The target is an ABM domain-containing protein from Actinomycetota.

Target sequence: MAELQVIARHTIAEGKENETLALYPMLAEASRAEPGNVAFEVYQQVGDPRRVMIYERYASRDAFDAHRETPHFKELVLGQIVPRLADRVVESFDVAD

Starting antibody Fv, with each chain numbered sequentially: VH: QVQLVQSGAEVKKPGASVKVSCKAFGYRSTDYFIHWVRQAPGQGLEWVGWIRLESGKTNYAQKFQGRVTMTRDTSISTAYMELSRLRSDDTAVYYCARSWSDRGRLGIWGQGTMVTVSS VL: DIQMTQSPSSVSASVGDRVTIACRASESLDLHLNWYQQRPGKAPQLLIYAIETLKSGVPSRFSGSGSGTDFTLTINSLQPEDFATYYCQQGYSGPWTFGGGTKLEIK

Folding the sequences together gives this model.
């Protein structure tokens, strides 16, 4: 069963950097506690405080589907972070055995 | 440049079905939503539903439940909306629009597809 | 469903005027209020999201404000290209309803 790698790239709306960045630690903590999560790591681009990348790893695609149904995903990502983004790109990749 | 290109205008008789396509160009995300919004001549905007491209999950406005079907083909980055049992009051421009979430912030819109239902 | 009420339904104004458009929701929206501009014969375009945040490329003469259930779109120093219909839309609870629109016409 192949693990799933997910790369989420956020561009925070101009002027919303501080309030948005404050949300990621809570999201990361809750996401790492999920049974199917292998990694959830948040990075800010050097030289651009509006650019955030999230490296995610899940035991399976079903585990990623479950992540997107959690209360913390719905409340933090969809309810709070996404409204403060100018752009969002999410890509998923099956990891070869 | 990110854009959504829709299929061409359709003329249908009452009782028929119509299927509109919406192809995404220039966007590399594998997980996004296509919403459908319609606008009857001289009227406002009406949300029809969404489809999540990655999973194929759908959500329809209650008004269209049972008459609308949304599908997608991820290999060509295309979403489809099919509306059945057409009535004259289904005459409208049908727009597709893209969002990063199911919550309906519609940042990129297709050009619209006119569907005319007439006897 | 959350009801979205826009007022006025239409307004006539001249180039250079300041125009204010109101949008009221039947329940509190938190940050989930968007504004769209639709020029005649064109698709709608997102103008403002999260109540007050301008989409990239939108001129600074546009502004959004409000909280809870009451929201306002303001256009300062109206330009010829601003004659269009404006829609508010809520993203708080499905279905993602729109206001009835405000048509801005040249006087």
């Amino acid at each position: 069963m192949a693990e799933l790698q997910v790369i989420a790239r956020h561009t925070i709306a101009e002027g919303k950097e501080n309030e948005t960045l404050a949300l990621y630690p809570m999201l990361a903590e809750a996401s790492r506690a999920e049974p199917g999560n292998v990694a959830f790591e948040v990075y800010q681009q050097v030289g651009d405080p509006r650019r955030v990348m999230i490296y995610e790893r899940y035991a399976s695609r079903d585990a990623f589907d479950a992540h997107r149904e959690t209360p913390h995903f719905k409340e933090l990502v969809l309810g709070q972070i996404v409204p403060r983004l100018a752009d969002r790109v999410v890509e998923s990749f099956d990891v070869a055995d | 440049q990110v854009q959504l290109v829709q299929s061409g205008a359709e003329v249908k008789k009452p009782g028929a079905s119509v299927k509109v396509s919406c192809k995404a160009f220039g966007y590399r995300s594998t997980d996004y939503f296509i919403h459908w919004v319609r606008q009857a001549p001289g009227q406002g905007l009406e949300w029809v539903g969404w489809i999540r491209l990655e999973s194929g999950k759908t959500n329809y406005a209650q008004k269209f439940q049972g008459r609308v079907t949304m599908t997608r083909d991820t290999s060509i980055s295309t979403a489809y909306m099919e509306l059945s049992r057409l009535r004259s009051d289904d005459t409208a421009v049908y727009y597709c629009a893209r969002s990063w979430s199911d919550r309906g912030r519609l940042g990129i819109w297709g050009q619209g597809t006119m569907v005319t239902v007439s006897s | 469903d959350i009801q979205m009420t826009q007022s006025p339904s239409s307004v006539s104004a001249s180039v250079g005027d300041r125009v204010t458009i109101a949008c009221r929701a039947s329940e509190s929206l938190d940050l989930h209020l968007n504004w769209y501009q639709q020029r005649p014969g064109k698709a709608p375009q997102l103008l403002i999201y999260a109540i007050e945040t301008l989409k990239s490329g939108v001129p600074s003469r546009f502004s959004g404000s409000g909280s809870g259930t009451d929201f306002t779109l303001t256009i300062n120093s109206l330009q010829p290209e601003d004659f269009a219909t404006y829609y508010c839309q809520q993203g708080y609870s499905g279905p993602w309803t729109f206001g009835g629109g405000t048509k801005l016409e040249i006087k």

All structures and outcomes described here were computed, and none has been confirmed by experiment.

## Variant 1: VL L31Q

What VL L31Q did to predicted binding, relative to the starting design, was reduce it. In CDR-L1, the leucine had only grazed target R84, and with glutamine the complex could not be modelled reliably. A nonpolar side chain may suit this spot, although so faint a contact explains little. The starting design remained the incumbent.

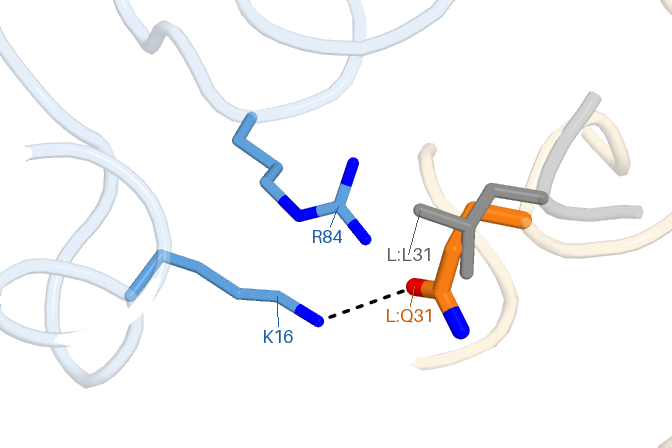
VL L31Q near target K16 and R84, with the old side chain in gray, the new one in orange and target residues in blue. Each close-up shows one of several predicted models, with close polar atoms joined by dashes; a bond that most other predictions lack is treated as absent in the text.

## Variant 2: VH R28H + VL Y49F

Our model suggested that VH R28H + VL Y49F severely hindered recognition of the target. VH R28, in CDR-H1, had lain against target E91 and formed a salt bridge with it. VL Y49, a framework residue, had rested on target L85 and hydrogen-bonded to its backbone. No dependable binding mode emerged for the variant. Histidine is shorter than arginine and mostly neutral, while phenylalanine lacks the tyrosine hydroxyl, so either mutation or both could have been responsible.

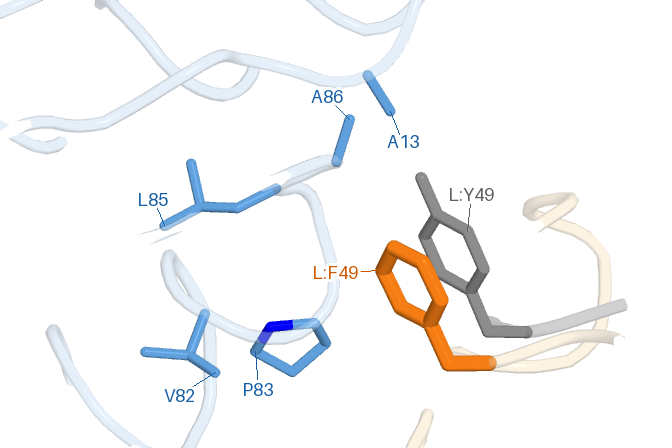
VL Y49F with target A13, V82, P83, L85 and A86.

## Variant 3: VH R28A

In silico, the affinity of VH R28A declined sharply relative to the incumbent. Alanine can reproduce neither the salt bridge nor the packing with target E91, and the antibody's placement became uncertain. The arginine had also sat near the like charge of target R9, but its pairing with E91 apparently outweighed any repulsion.

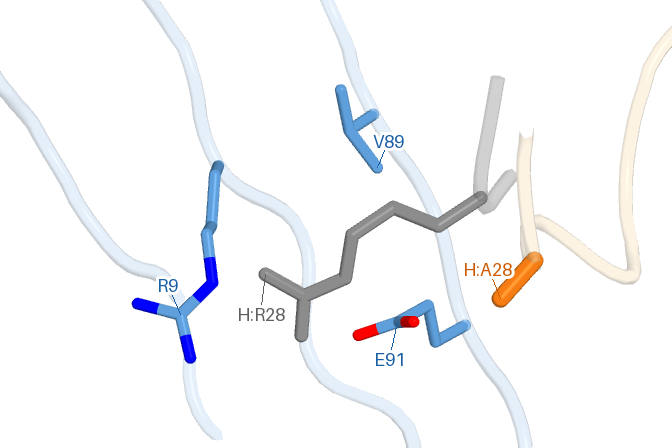
VH R28A with target R9, V89 and E91.

## Variant 4: VL Y49T

The predicted effect of VL Y49T was a large loss of binding, with no well-defined complex. Threonine retains a hydroxyl but carries it close to the main chain, probably too far from target L85 to replace the tyrosine's packing or hydrogen bond. Keeping a functional group does not guarantee keeping its reach.

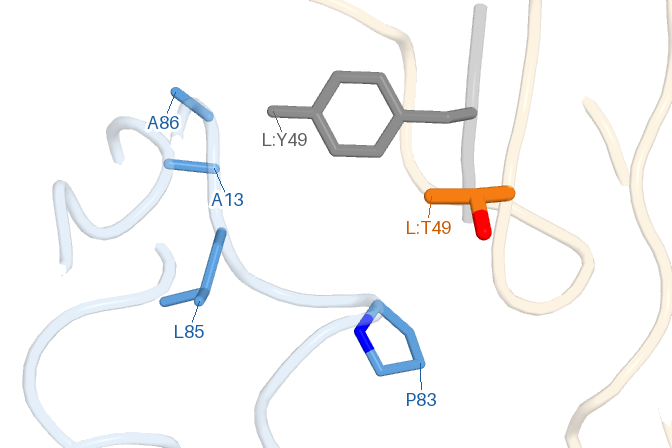
VL Y49T with target A13, P83, L85 and A86.

## Variant 5: VH E54Y

Modelling indicated that VH E54Y hindered recognition. This CDR-H2 glutamate had formed salt bridges with the target's helical residues R61 and R68, despite lying near target D65. Tyrosine removed the charge, and the variant could not be positioned with confidence. The basic patch seemed to favor an acid over a neutral aromatic ring.

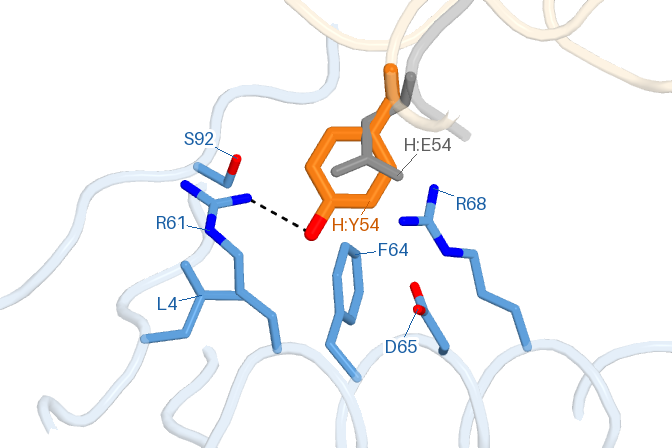
VH E54Y with target residues including R61, F64, D65 and R68.

## Variant 6: VL Y49E

The computed affinity of VL Y49E fell far below the incumbent's, and no trustworthy structure resulted. A flexible, charged side chain had replaced the ring that lay on target L85. Together with the threonine result, this suggested a need for a large, mostly nonpolar surface that hydrogen-bonding ability alone could not meet.

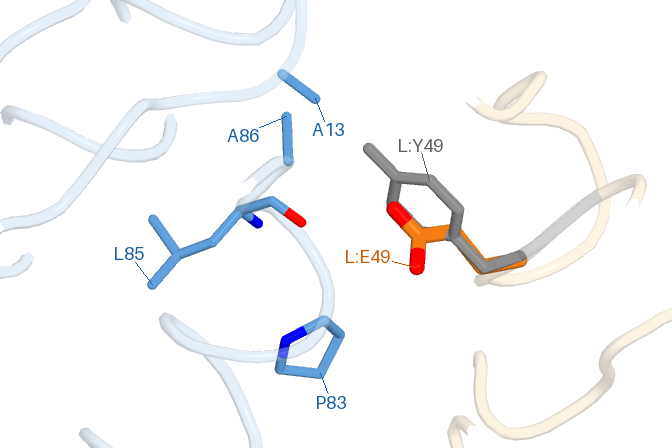
VL Y49E, overlaid on the earlier design's pose, with target A13, P83, L85 and A86.

## Variant 7: VL T53N

What VL T53N did to modelled binding was improve it. In CDR-L2, threonine had brushed target A13 and K16, and asparagine did the same while also skimming P83. Nearby, VL L31 gained packing against target P83, and VL Y49 gained packing against target A86 while losing its hydrogen bond to the L85 backbone.

The benefit may have come from a closer fit of these neighbors. It also suggested that the tyrosine's ring mattered more than its hydrogen bond. This variant became the incumbent.

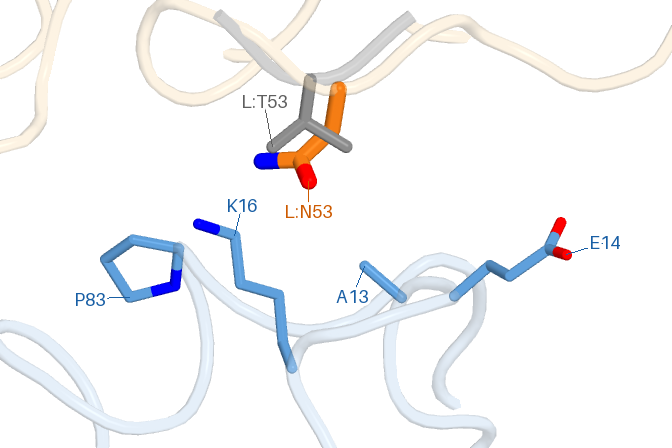
VL T53N with target A13, E14, K16 and P83.

## Variant 8: VL E52W

According to our model, VL E52W greatly impaired recognition. The CDR-L2 glutamate had formed a salt bridge with K16 in a target loop, and the tryptophan variant had no reliable placement. Loss of the charge pair was a plausible cause, though the bulk of the indole could also have contributed.

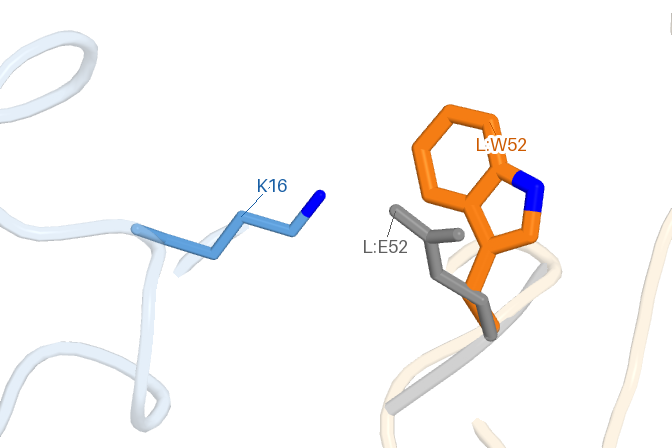
VL E52W, overlaid on the earlier design's pose, with target K16.

## Variant 9: VH Y32L

In silico, the affinity of VH Y32L improved over the incumbent. Neither tyrosine nor leucine at this CDR-H1 position made persistent contact with the target. Elsewhere, VH R103 picked up a hydrogen bond to the backbone of target L78, a contact also seen in the starting design. The smaller side chain may have let CDR-H3 settle more favorably, but the contacts did not establish a mechanism. VH Y32L was carried forward with VL T53N.

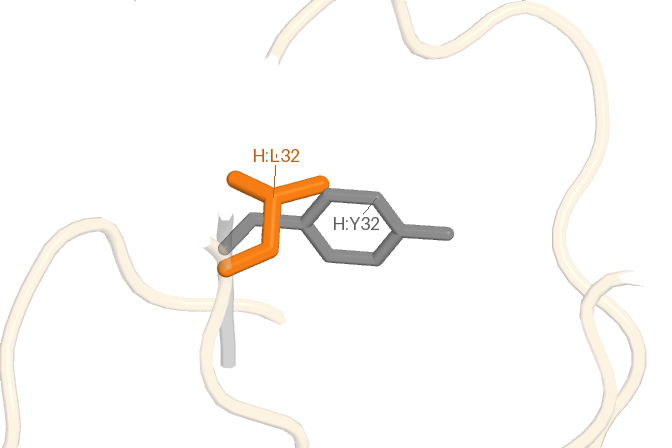
VH Y32L, with no target residue near enough to be drawn.

## Variant 10: VH S29K

Relative to the incumbent, VH S29K was predicted to reduce binding substantially. The CDR-H1 serine had hydrogen-bonded to the backbone of V90 in a target strand. Lysine lost that bond and made only glancing contact with target V90, E91 and S92. Such a close approach to a strand probably calls for a short polar side chain.

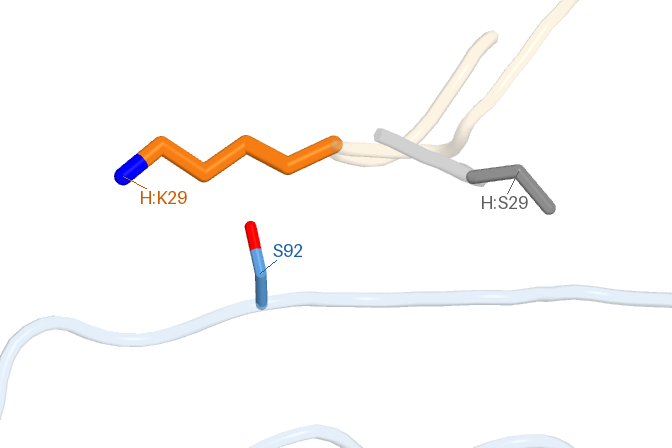
VH S29K near target S92, with the old binder overlaid on the new pose.

## Variant 11: VL A50S

Our model suggested that VL A50S left recognition essentially unchanged. In CDR-L2, serine kept alanine's packing against target P83 and added a hydrogen bond to its backbone, while VH D31 gained a salt bridge with target R88. Polar groups must shed water to pair up, which may explain why the added contacts brought no clear benefit. The incumbent kept its alanine.

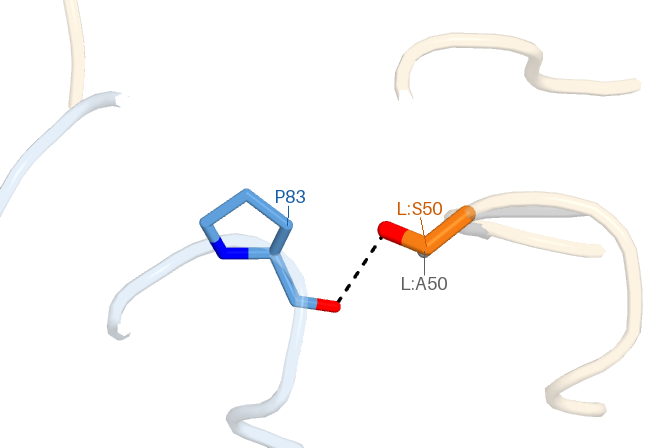
VL A50S with target P83.

## Variant 12: VL L31W + VL N53K

The computed affinity of VL L31W + VL N53K dropped steeply. In the incumbent, VL L31 lay against target P83 and R84, while VL N53 lightly touched target A13, K16 and P83. The variant gave no convincing complex. Tryptophan might have crowded the loop around P83, and lysine might have been repelled by K16, but their effects could not be separated.

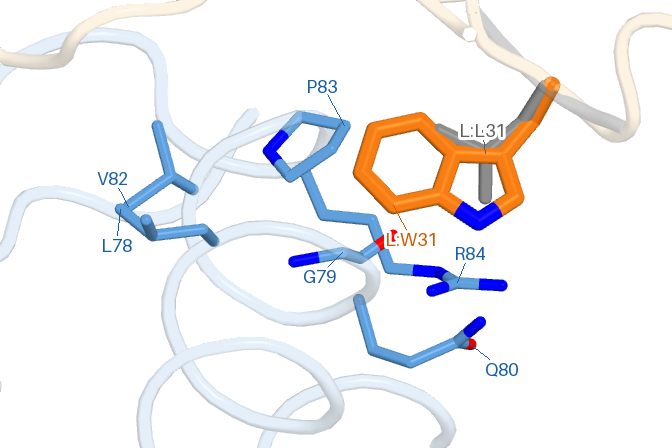
VL L31W, overlaid on the earlier design's pose, with target L78, G79, Q80, V82, P83 and R84.

## Variant 13: VH S99R

What VH S99R did to predicted binding was weaken it greatly. This CDR-H3 serine had no lasting contact with the target, and the variant's binding mode was unresolved, so the contacts offered no explanation. One possibility is that a long, charged side chain disturbed the loop that presents the adjacent VH W100.

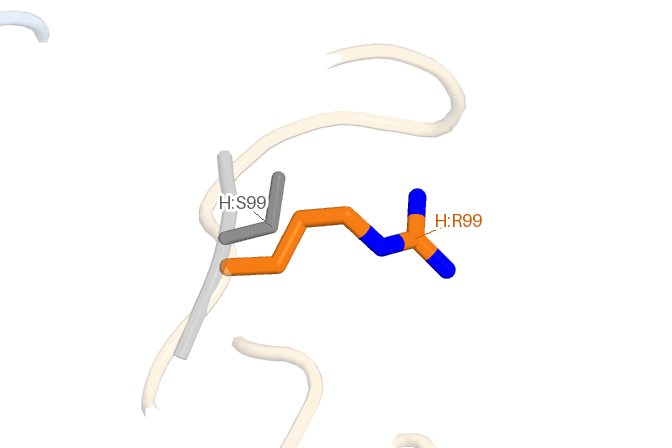
VH S99R, with no target residue near enough to be drawn.

## Variant 14: VH R103P

Modelling suggested that VH R103P hindered recognition. The CDR-H3 arginine had hydrogen-bonded to the backbone of target L78, whereas proline made no consistent contact.

Elsewhere, VH R52 lost its packing against target R68, VH K57 its salt bridge with target E69, and the VH W100 backbone its hydrogen bond to target R88. In exchange, VH W100 settled against target L85, and VH S101 hydrogen-bonded to target R88. Proline's constrained backbone may have reshaped the loop, but no single contact could be blamed.

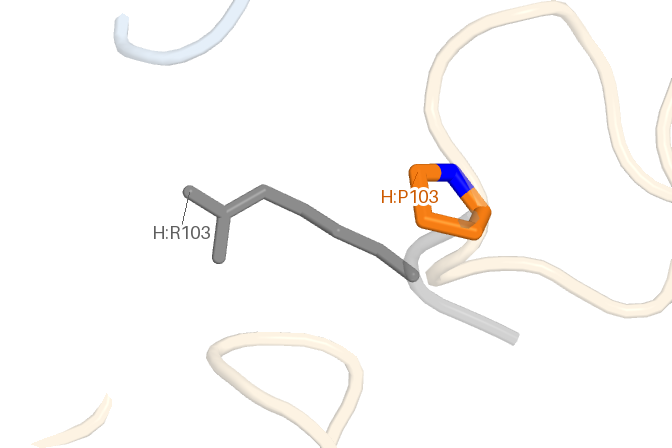
VH R103P, with the old binder overlaid on the new pose and no target residue near enough to be drawn.

## Variant 15: VH W100K

In silico, the affinity of VH W100K declined markedly. This CDR-H3 tryptophan had lain across target A86, D87 and R88 and hydrogen-bonded with R88. With lysine, no secure arrangement was found. Lysine lacks the indole's broad face and would bring positive charge near target R88, both plausible liabilities.

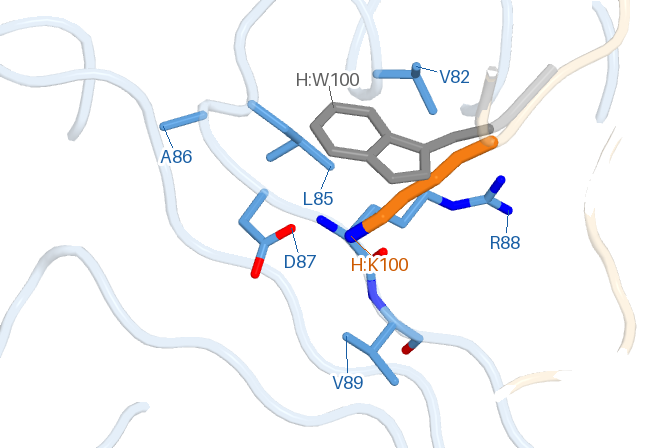
VH W100K, overlaid on the earlier design's pose, with target V82 and L85 through V89.

## Variant 16: VH S101V + VL W96L

The predicted effect of VH S101V + VL W96L was a large improvement in binding. In CDR-H3, serine had only grazed L78 on a target helix, whereas valine packed against it. At VL position 96, in CDR-L3, neither residue engaged the target steadily. VH W100 also gained packing against target L85.

Matching valine with leucine offered a reasonable hydrophobic explanation, but neither mutation was tried alone, and VL W96L could have helped indirectly. The variant lost the same VH R52, K57 and W100 backbone contacts as VH R103P had, suggesting that these were dispensable. Both mutations entered the incumbent.

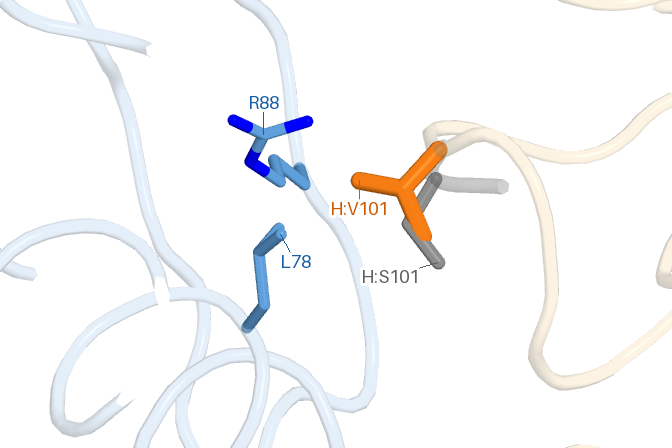
VH S101V with target L78 and R88.

## Variant 17: VH R105F

Our model indicated that VH R105F strongly hindered recognition. From CDR-H3, the arginine had hydrogen-bonded to the backbone of target V82, P83 and L85. Phenylalanine has no side-chain donors to offer these loop carbonyls, which probably explains why the complex was no longer predicted with confidence. An arginine can be valuable even without an acidic partner.

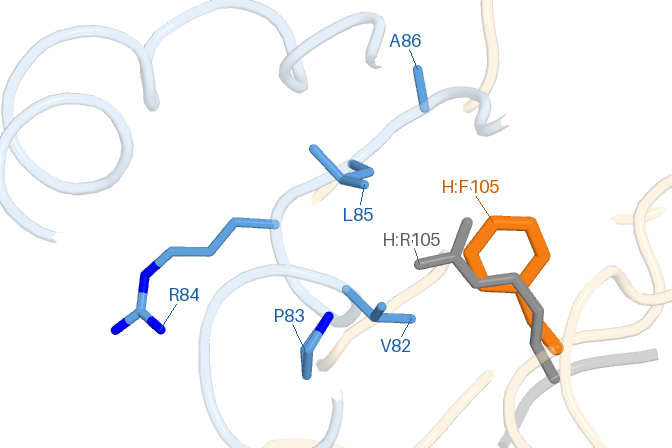
VH R105F with target V82 through A86.

## Variant 18: VH W100L

The computed affinity of VH W100L was far lower than the incumbent's. Tryptophan had by now covered target V82, L85, A86, D87 and R88, but leucine reached only R88. VH R105 also lost its hydrogen bond to the backbone of target P83. Since both lysine and leucine fared badly, the indole's size and flat shape seemed important, and hydrophobicity alone insufficient.

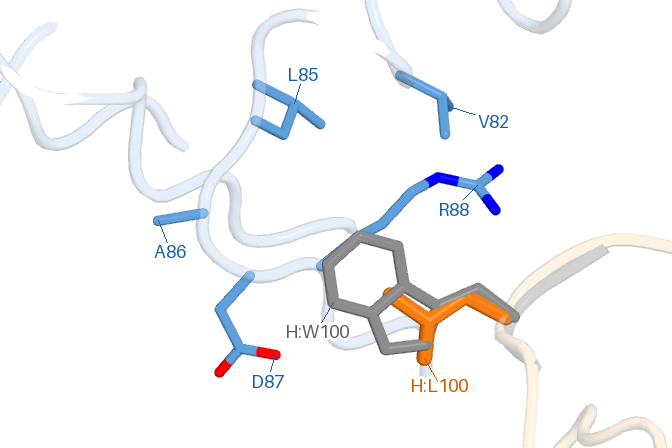
VH W100L with target V82 and L85 through R88.

## What the target favors

The best design was variant 16, with predicted binding far better than that of the start. It carried VH Y32L + VH S101V + VL T53N + VL W96L, and its interface was modelled with confidence.

Final sequence: VH: QVQLVQSGAEVKKPGASVKVSCKAFGYRSTDLFIHWVRQAPGQGLEWVGWIRLESGKTNYAQKFQGRVTMTRDTSISTAYMELSRLRSDDTAVYYCARSWVDRGRLGIWGQGTMVTVSS VL: DIQMTQSPSSVSASVGDRVTIACRASESLDLHLNWYQQRPGKAPQLLIYAIENLKSGVPSRFSGSGSGTDFTLTINSLQPEDFATYYCQQGYSGPLTFGGGTKLEIK

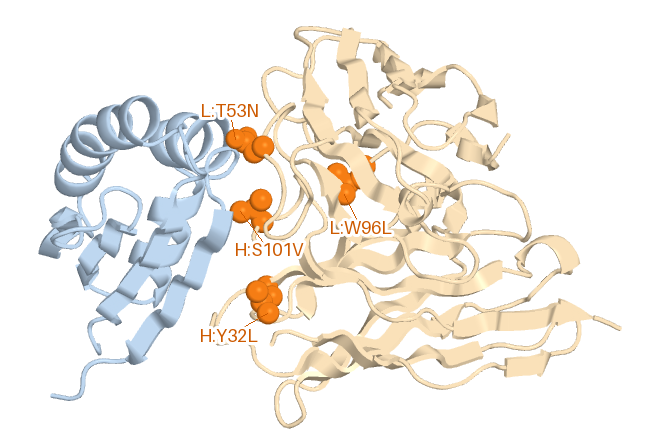
The whole final complex, with the target in pale blue, the binder in pale orange and side chains that differ from the start as orange spheres.

The predictions favored a binder that covered the target from L78 to R88 with well-fitted nonpolar and aromatic side chains. Tryptophan at VH 100 and tyrosine at VL 49 had the strongest support, and leucine was preferred to glutamine at VL 31. Valine at VH 101 was favored in combination with leucine at VL 96. Asparagine at VL 53 and leucine at VH 32 helped despite little or no direct contact, perhaps by adjusting their neighbors.

They also favored hydrogen-bond donors matched to the target's exposed backbone: a small serine at VH 29 for V90, and arginines at VH 103 for L78 and VH 105 for the V82 to L85 loop, although the VH 103 bond was not evident in the final complex. Charged target residues were best met by opposite charges, with arginine at VH 28 for E91, glutamate at VH 54 for R61 and R68, and glutamate at VL 52 for K16.

The predictions argued against removing those charges, replacing the key aromatic rings, putting proline at VH 103, or exchanging the serines at VH 29 and VH 99 for long basic residues.